Q: A lone tryptophan marks one end of this site on 2-C-methyl-D-erythritol 4-phosphate cytidylyltransferase from Bacillota.

The target is: MQRPFVTAVVTGAGLGTRMGHGKNKMLIEIDGGRVLQRALRALRRSGVFDAYVVVVKEDILETVKKDILPQVFGENFSRVTVCLGGPTRQDSVKMGLAHLPEETDIIAVHDGARPFVSTAVIQRCLSRVEQGDVDGAICVLPMKDTVKFVNEKGVIENTPNRAHLFSAQTPQMFTKSVLLDAYEKAIWEQIPITDDAQMVEIFGGKVATVEGDEANIKITTPMDLLFGERIVTEREDLDE

The starting 68-residue minibinder is: MRYRYRWEGRRGSYLALARFYLELARRVARNPKISPEEKARYVAYKLERSLEYYGLYLGRGLRVRIRV

How do they fit together?

A: Every structure and binding change here is a computed prediction, not a measurement. A binder strand pairs with the target strand at V80 and V82. The binder's first helix lies across target M95, A98 and L180, and its second reaches target I187 and that tryptophan, W188.

Q: The first round is W7R, replacing a binder tryptophan that rests against target L61, K65, V82 and L84. Does it reduce affinity?

A: Yes, predicted affinity decreases, and no reliable pose emerges. Arginine probably suits this largely hydrophobic patch poorly, especially beside the positive charge of target K65. The start remains the working design, the best so far, on which each round builds.

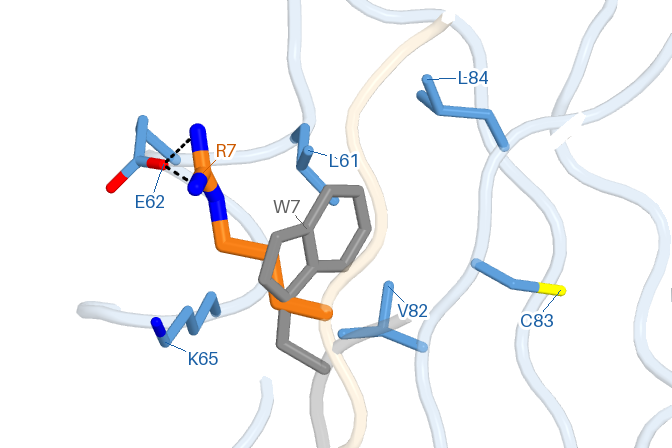
W7R beside target L61, K65, V82 and L84, with the old side chain gray, the new one orange and target residues blue. In every panel, a dashed line is a polar contact in that particular model; a bond that most other predictions lack is treated as absent in the text.

Q: I need something at least as good as the working design. Binder E8 pairs its backbone with target V82 and touches H99, while binder F20 sits against target L97, A98, L180 and Y183. Does E8Q with F20W clear that bar?

A: No, it is predicted to fall far short, with no dependable placement. Tryptophan may be too large for the phenylalanine's space, though the mutations cannot be judged separately.

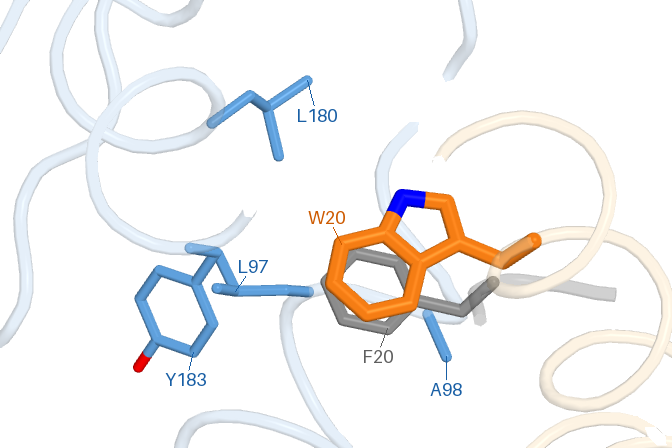
F20W overlaid on the earlier pose, near target L97, A98, L180 and Y183.

Q: Binder Y3 contacts target E75 and the F77 backbone, S13 meets target M95, and V28 meets target E184. Will the target be bound less tightly after Y3S, S13L and V28H?

A: Yes, far less tightly, according to the prediction. With separate regions altered and no trustworthy pose, the cause stays open.

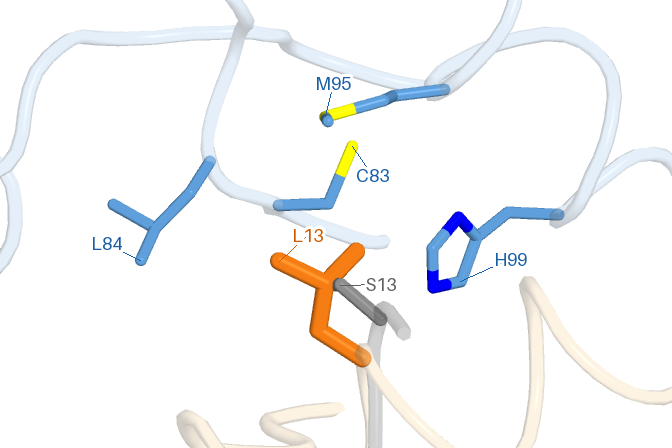
S13L near target C83, L84, M95 and H99.

Q: Binder M1 has no steady partner, E8 lies by target V82 and H99, and L24 touches target Y183 and E184. Do M1Y, E8K and L24F together represent an improvement?

A: No, a large computed regression, with the binding arrangement unresolved. The charge reversal or the bulkier ring could be responsible.

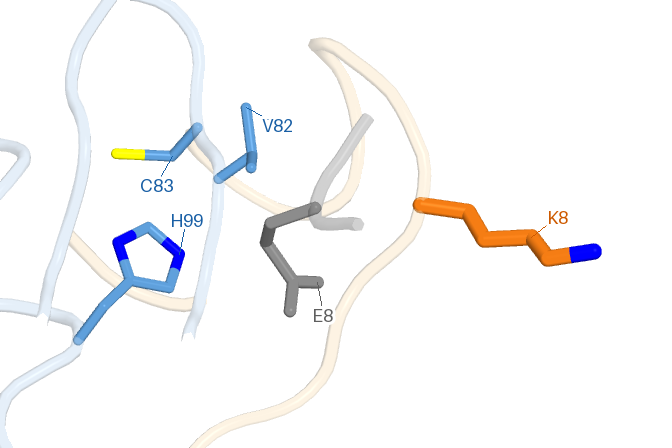
E8K overlaid on the earlier pose, near target V82, C83 and H99.

Q: Binder S13 touches only target M95. Is binding diminished with S13D alone?

A: No, predicted binding is greatly enhanced, and this becomes the working design. The aspartate keeps target M95, adds C83, and hydrogen-bonds to H99 and the L84 backbone. Binder R27 gains a hydrogen bond to the target S177 backbone, although binder E8 loses its hold on target V82 and H99. A short hydrogen-bond acceptor seems well matched to the donors here.

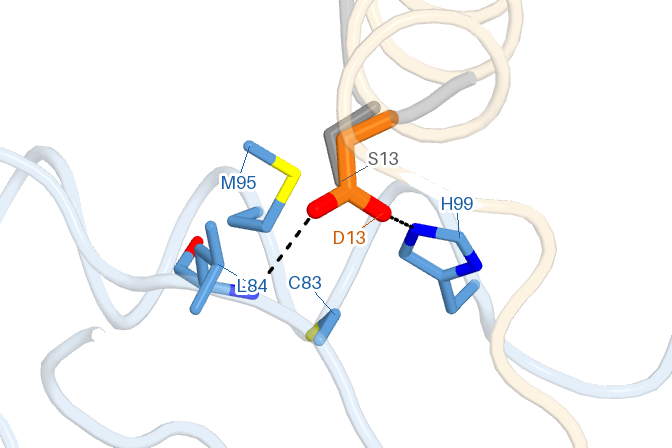
S13D near target C83, L84, M95 and H99.

Q: The next round combines D13S, removing that aspartate, with Y42R and Y45D. Binder Y42 currently touches target I187, and Y45 hydrogen-bonds to target E189. Would ordering this give me a better binder?

A: Yes, a better one is predicted, and it becomes the working design. S13 only grazes target M95 and H99, but R42 forms a salt bridge with target E184, and both R42 and D45 lie against target W188. Only that pair now differs from the start, so the two share the credit, perhaps through better charge matching.

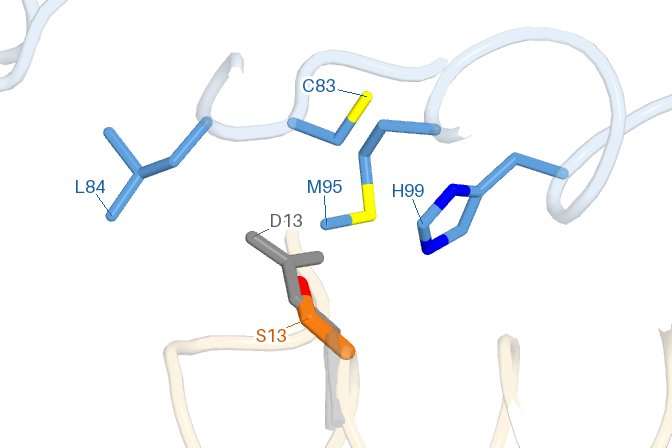
D13S near target C83, L84, M95 and H99.

Q: Binder L17 now rests on target M95, and F20 on target K94, L97 and A98. Does L17W with F20M reduce affinity?

A: Yes, computed affinity drops sharply, and the binder finds no convincing position. Crowding at 17 and loss of the ring at 20 are both plausible causes.

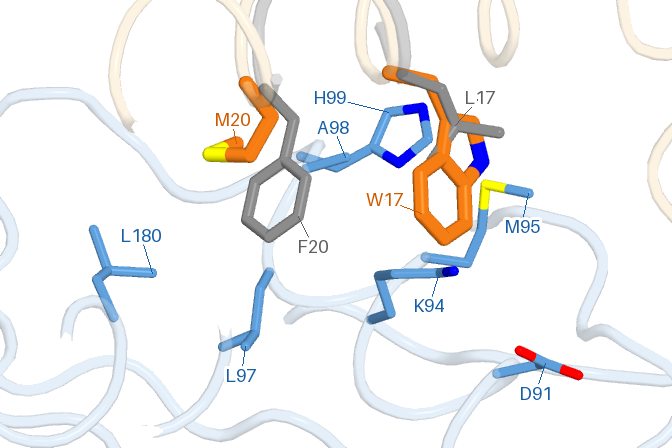
L17W and F20M overlaid on the earlier pose, near target K94, M95, L97 and A98.

Q: Binder R10 forms a salt bridge with target E58. R27 forms another with target D181, hydrogen-bonds to S177 and touches L180. Is R10K with R27N at least as good as the working design?

A: Yes, it roughly matches it in the prediction, but is not carried forward. K10 has no steady contact, and N27 only brushes target L180 and D181. A new salt bridge from binder E23 to target K176 may compensate, or those arginines may contribute less than their contacts suggest.

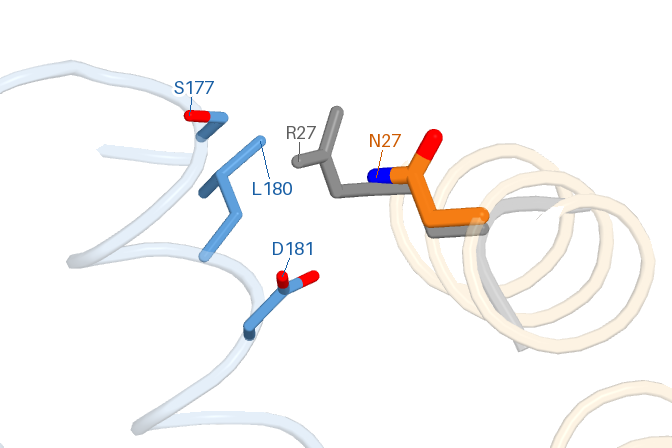
R27N near target S177, L180 and D181.

Q: Binder R6 pairs its backbone with target V80 and V82 and lies over T81, while binder R49 touches target I187. Will binding be less tight after R6L and R49T?

A: Yes, it is expected to be much looser, with no settled pose. Leucine can make the same backbone bonds, so the loss presumably involves the side chain at one or both positions.

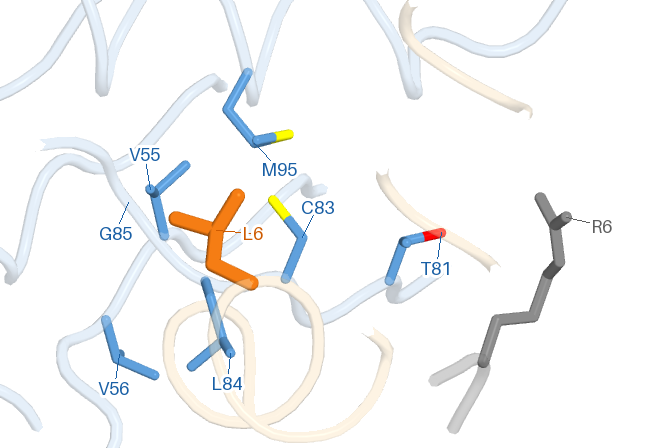
R6L overlaid on the earlier pose, near target T81, C83 and L84.

Q: Binder S13 lightly contacts target M95 and H99. Is S13Y an improvement?

A: No, a predicted regression. The tyrosine leans on target M95, but binder E8 loses target H99 and binder A16 loses target A98. A large ring may push its neighbours away where the small aspartate fits.

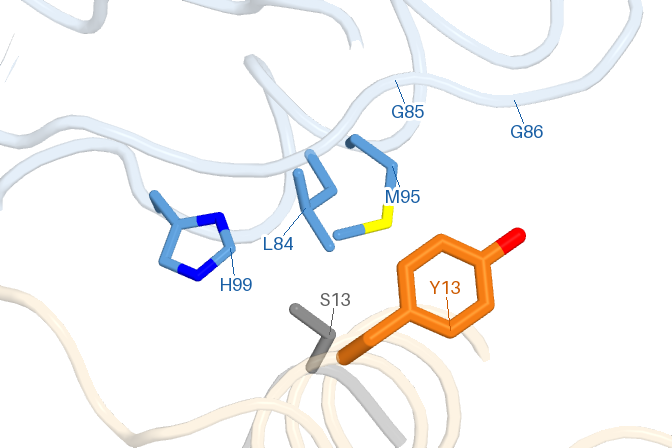
S13Y near target L84, M95 and H99.

Q: Binder F20 contacts target K94, L97 and A98, D45 contacts target W188, and R49 target I187. Is binding diminished with F20E, D45L and R49W?

A: Yes, modelled binding is severely diminished, and the pose is uncertain. Burying a charge against target L97 and A98 would probably be costly, but the other mutations may contribute.

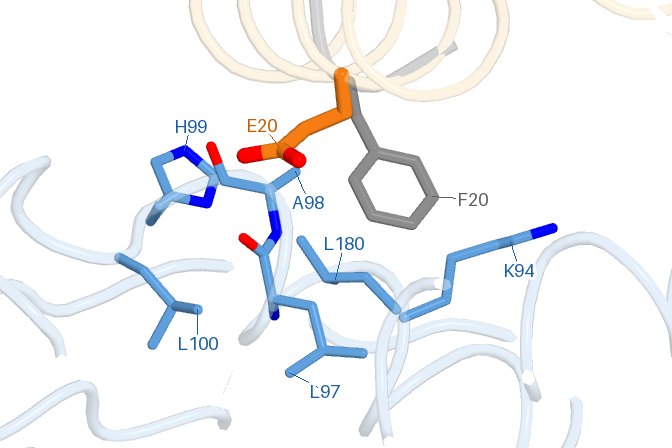
F20E overlaid on the earlier pose, near target K94, L97 and A98.

Q: Binder Y21 hydrogen-bonds to target K94 and touches I187. Would ordering Y21E give me a better binder?

A: No, a worse one is predicted. The glutamate makes a salt bridge with target K94 but gives up I187. The new ion pair apparently does not repay the loss of the ring's packing.

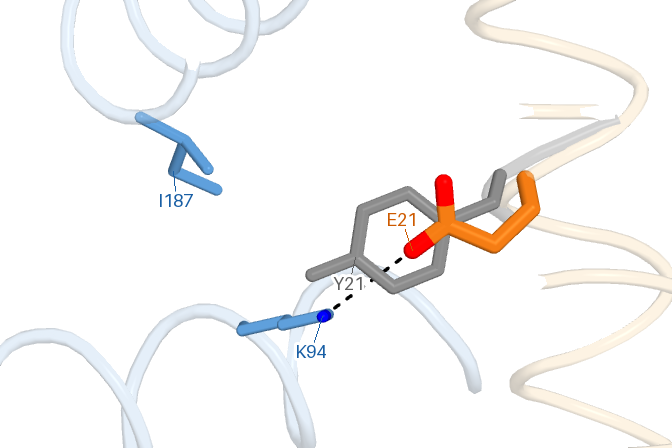
Y21E near target K94 and I187.

Q: Binder W7 spans target L61, K65, V82, C83 and L84, and binder L17 touches target M95. Does W7V with L17M reduce affinity?

A: No, predicted affinity increases, and both mutations join the working design. V7 retains target L61, K65 and V82, while M17 reaches target K94 as well as M95. Binder E8 gains target C83, and Y21 loses its hydrogen bond to target K94. Position 7 may need hydrophobicity more than size, though neither mutation can be credited alone.

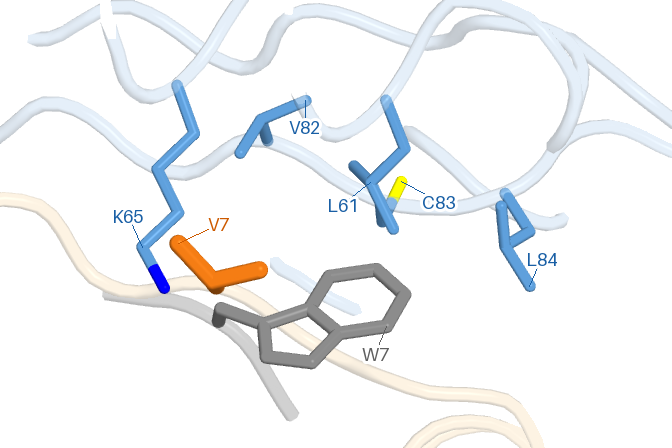
W7V near target L61, K65, V82, C83 and L84.

Q: Binder K46 lies against target E184 and I187, forming a salt bridge with the former. Does K46R at least match this working design?

A: No, it falls short in the prediction. Arginine keeps the salt bridge but rests on target W188 instead, and binder L24 loses target L180. With charge unchanged, the shape of the side chain probably matters.

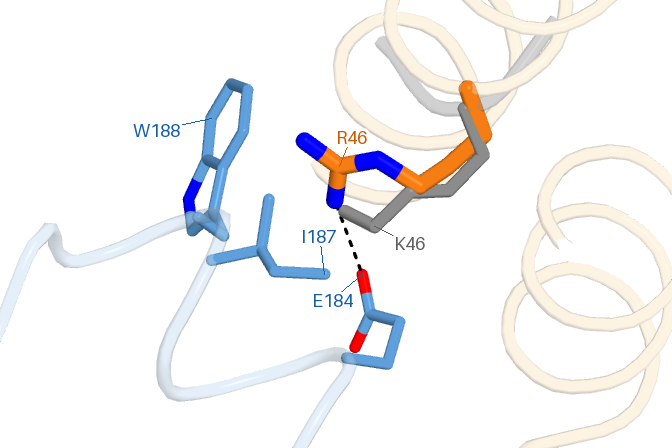
K46R near target E184, I187 and W188.

Q: Binder G9 skims target L84. R41 and R42 both touch target W188, and R42 pairs with target E184. Will the target be held less tightly after G9S, R41F and R42Y?

A: Yes, less tightly, as modelled. S9 has no steady partner, F41 meets target I187, and Y42 meets target K185 and I187. Losing the salt bridge and both contacts with target W188 may outweigh this new packing.

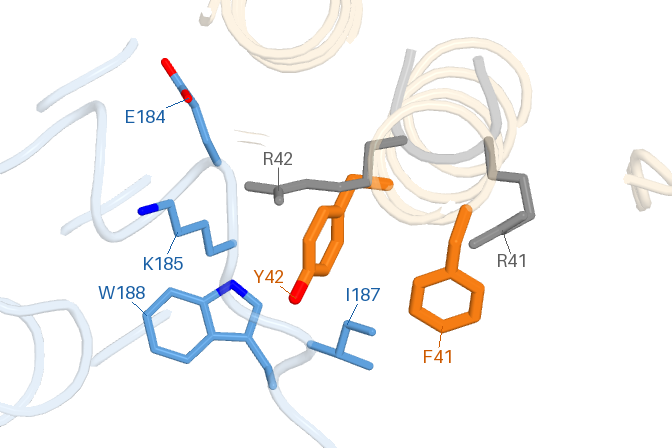
R42Y and R41F near target E184, K185, I187 and W188.

Q: Binder R2 brushes target S78, R10 engages target E58 and L84, and F20 sits on target K94, L97 and A98. Do R2N, R10N and F20Y improve binding?

A: No, they bring a steep predicted decline and no credible pose. Even an added hydroxyl may be unwelcome at position 20, but the two lost arginines cloud that reading.

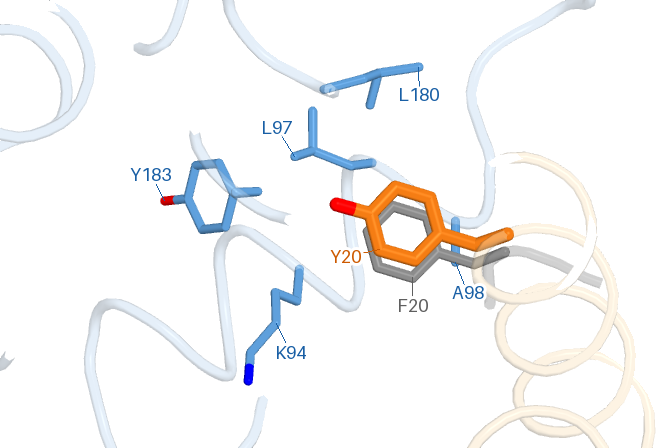
F20Y overlaid on the earlier pose, near target K94, L97, A98 and L180.

Q: Binder R10 pairs with target E58, V28 touches target E184, and R42 engages target E184 and W188. Is binding diminished with R10Y, V28R and R42W?

A: Yes, computed binding is greatly diminished, leaving no clear arrangement to inspect. Removing salt bridges at both ends of the interface is one possible explanation.

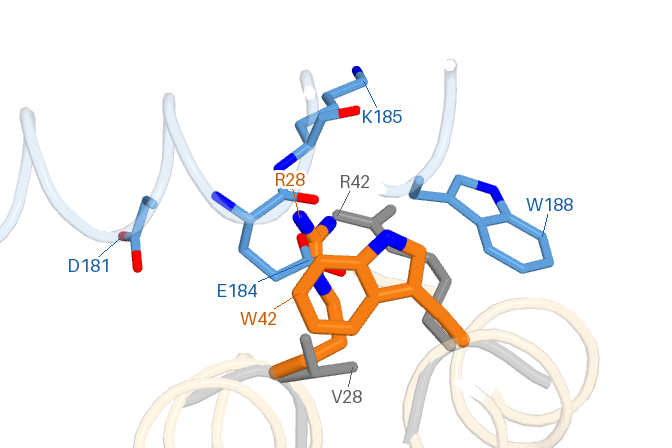
R42W and V28R overlaid on the earlier pose, near target D181, E184, K185 and W188.

Q: Binder R4 grazes target F77 and V80, L24 rests on target L180 and E184, and R42 still holds target E184 and W188. Would ordering R4Q, L24Y and R42F together give me a better binder?

A: No, a much worse one is expected, with no reliable pose. A ring at 24 may crowd the target helix, and phenylalanine at 42 cannot form a salt bridge, but neither effect is isolated.

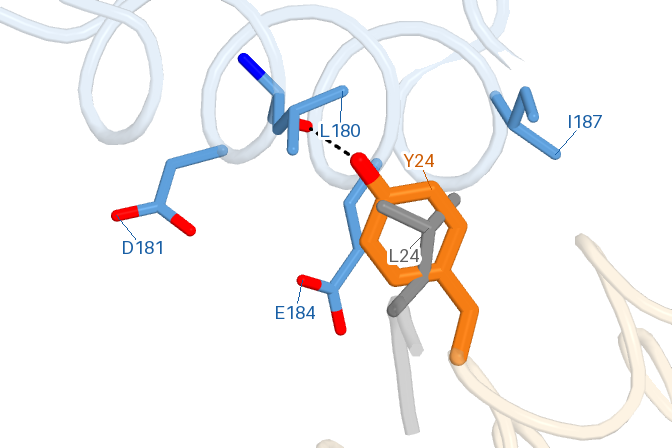
L24Y near target L180, D181, E184 and I187.

Q: Which design comes out best overall?

A: The one carrying W7V, L17M, Y42R and Y45D. It is predicted to bind far better than the start, with a confidently modelled interface.

Its sequence is: MRYRYRVEGRRGSYLAMARFYLELARRVARNPKISPEEKARRVADKLERSLEYYGLYLGRGLRVRIRV

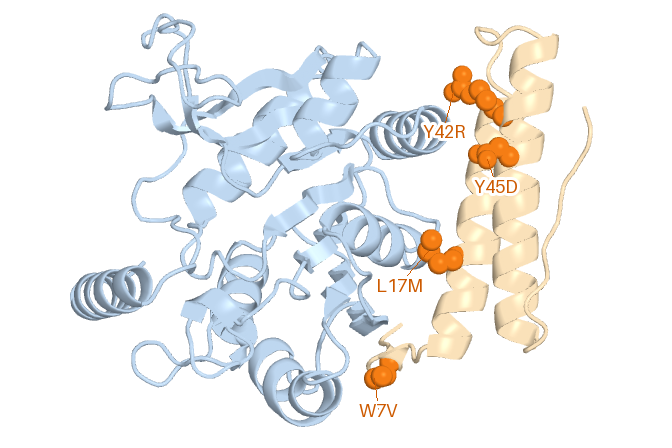
The final complex, target pale blue and binder pale orange, with side chains that differ from the start as orange spheres.

Q: What does this target want from a binder?

A: The predictions favor a binder strand at positions 6 to 8 paired with target V80 and V82, with a hydrophobic residue at 7. Valine serves there alongside M17, whereas arginine fares poorly.

On the first helix, they favor a small residue at 13, methionine or leucine at 17, phenylalanine at 20, tyrosine over glutamate at 21, and leucine at 24. Aspartate at 13 helps greatly in the starting design but is untested in the final one. Every variant replacing F20 or L24 is predicted to bind far worse, though always with other mutations present.

On the second helix, they favor R42 together with D45, and lysine at 46, placing positive charges by target E184 and side chains against target I187 and W188. They argue against a large ring at 13 and, less certainly, against aromatics at 24 or 42. They also caution against trading packing for a salt bridge at 21.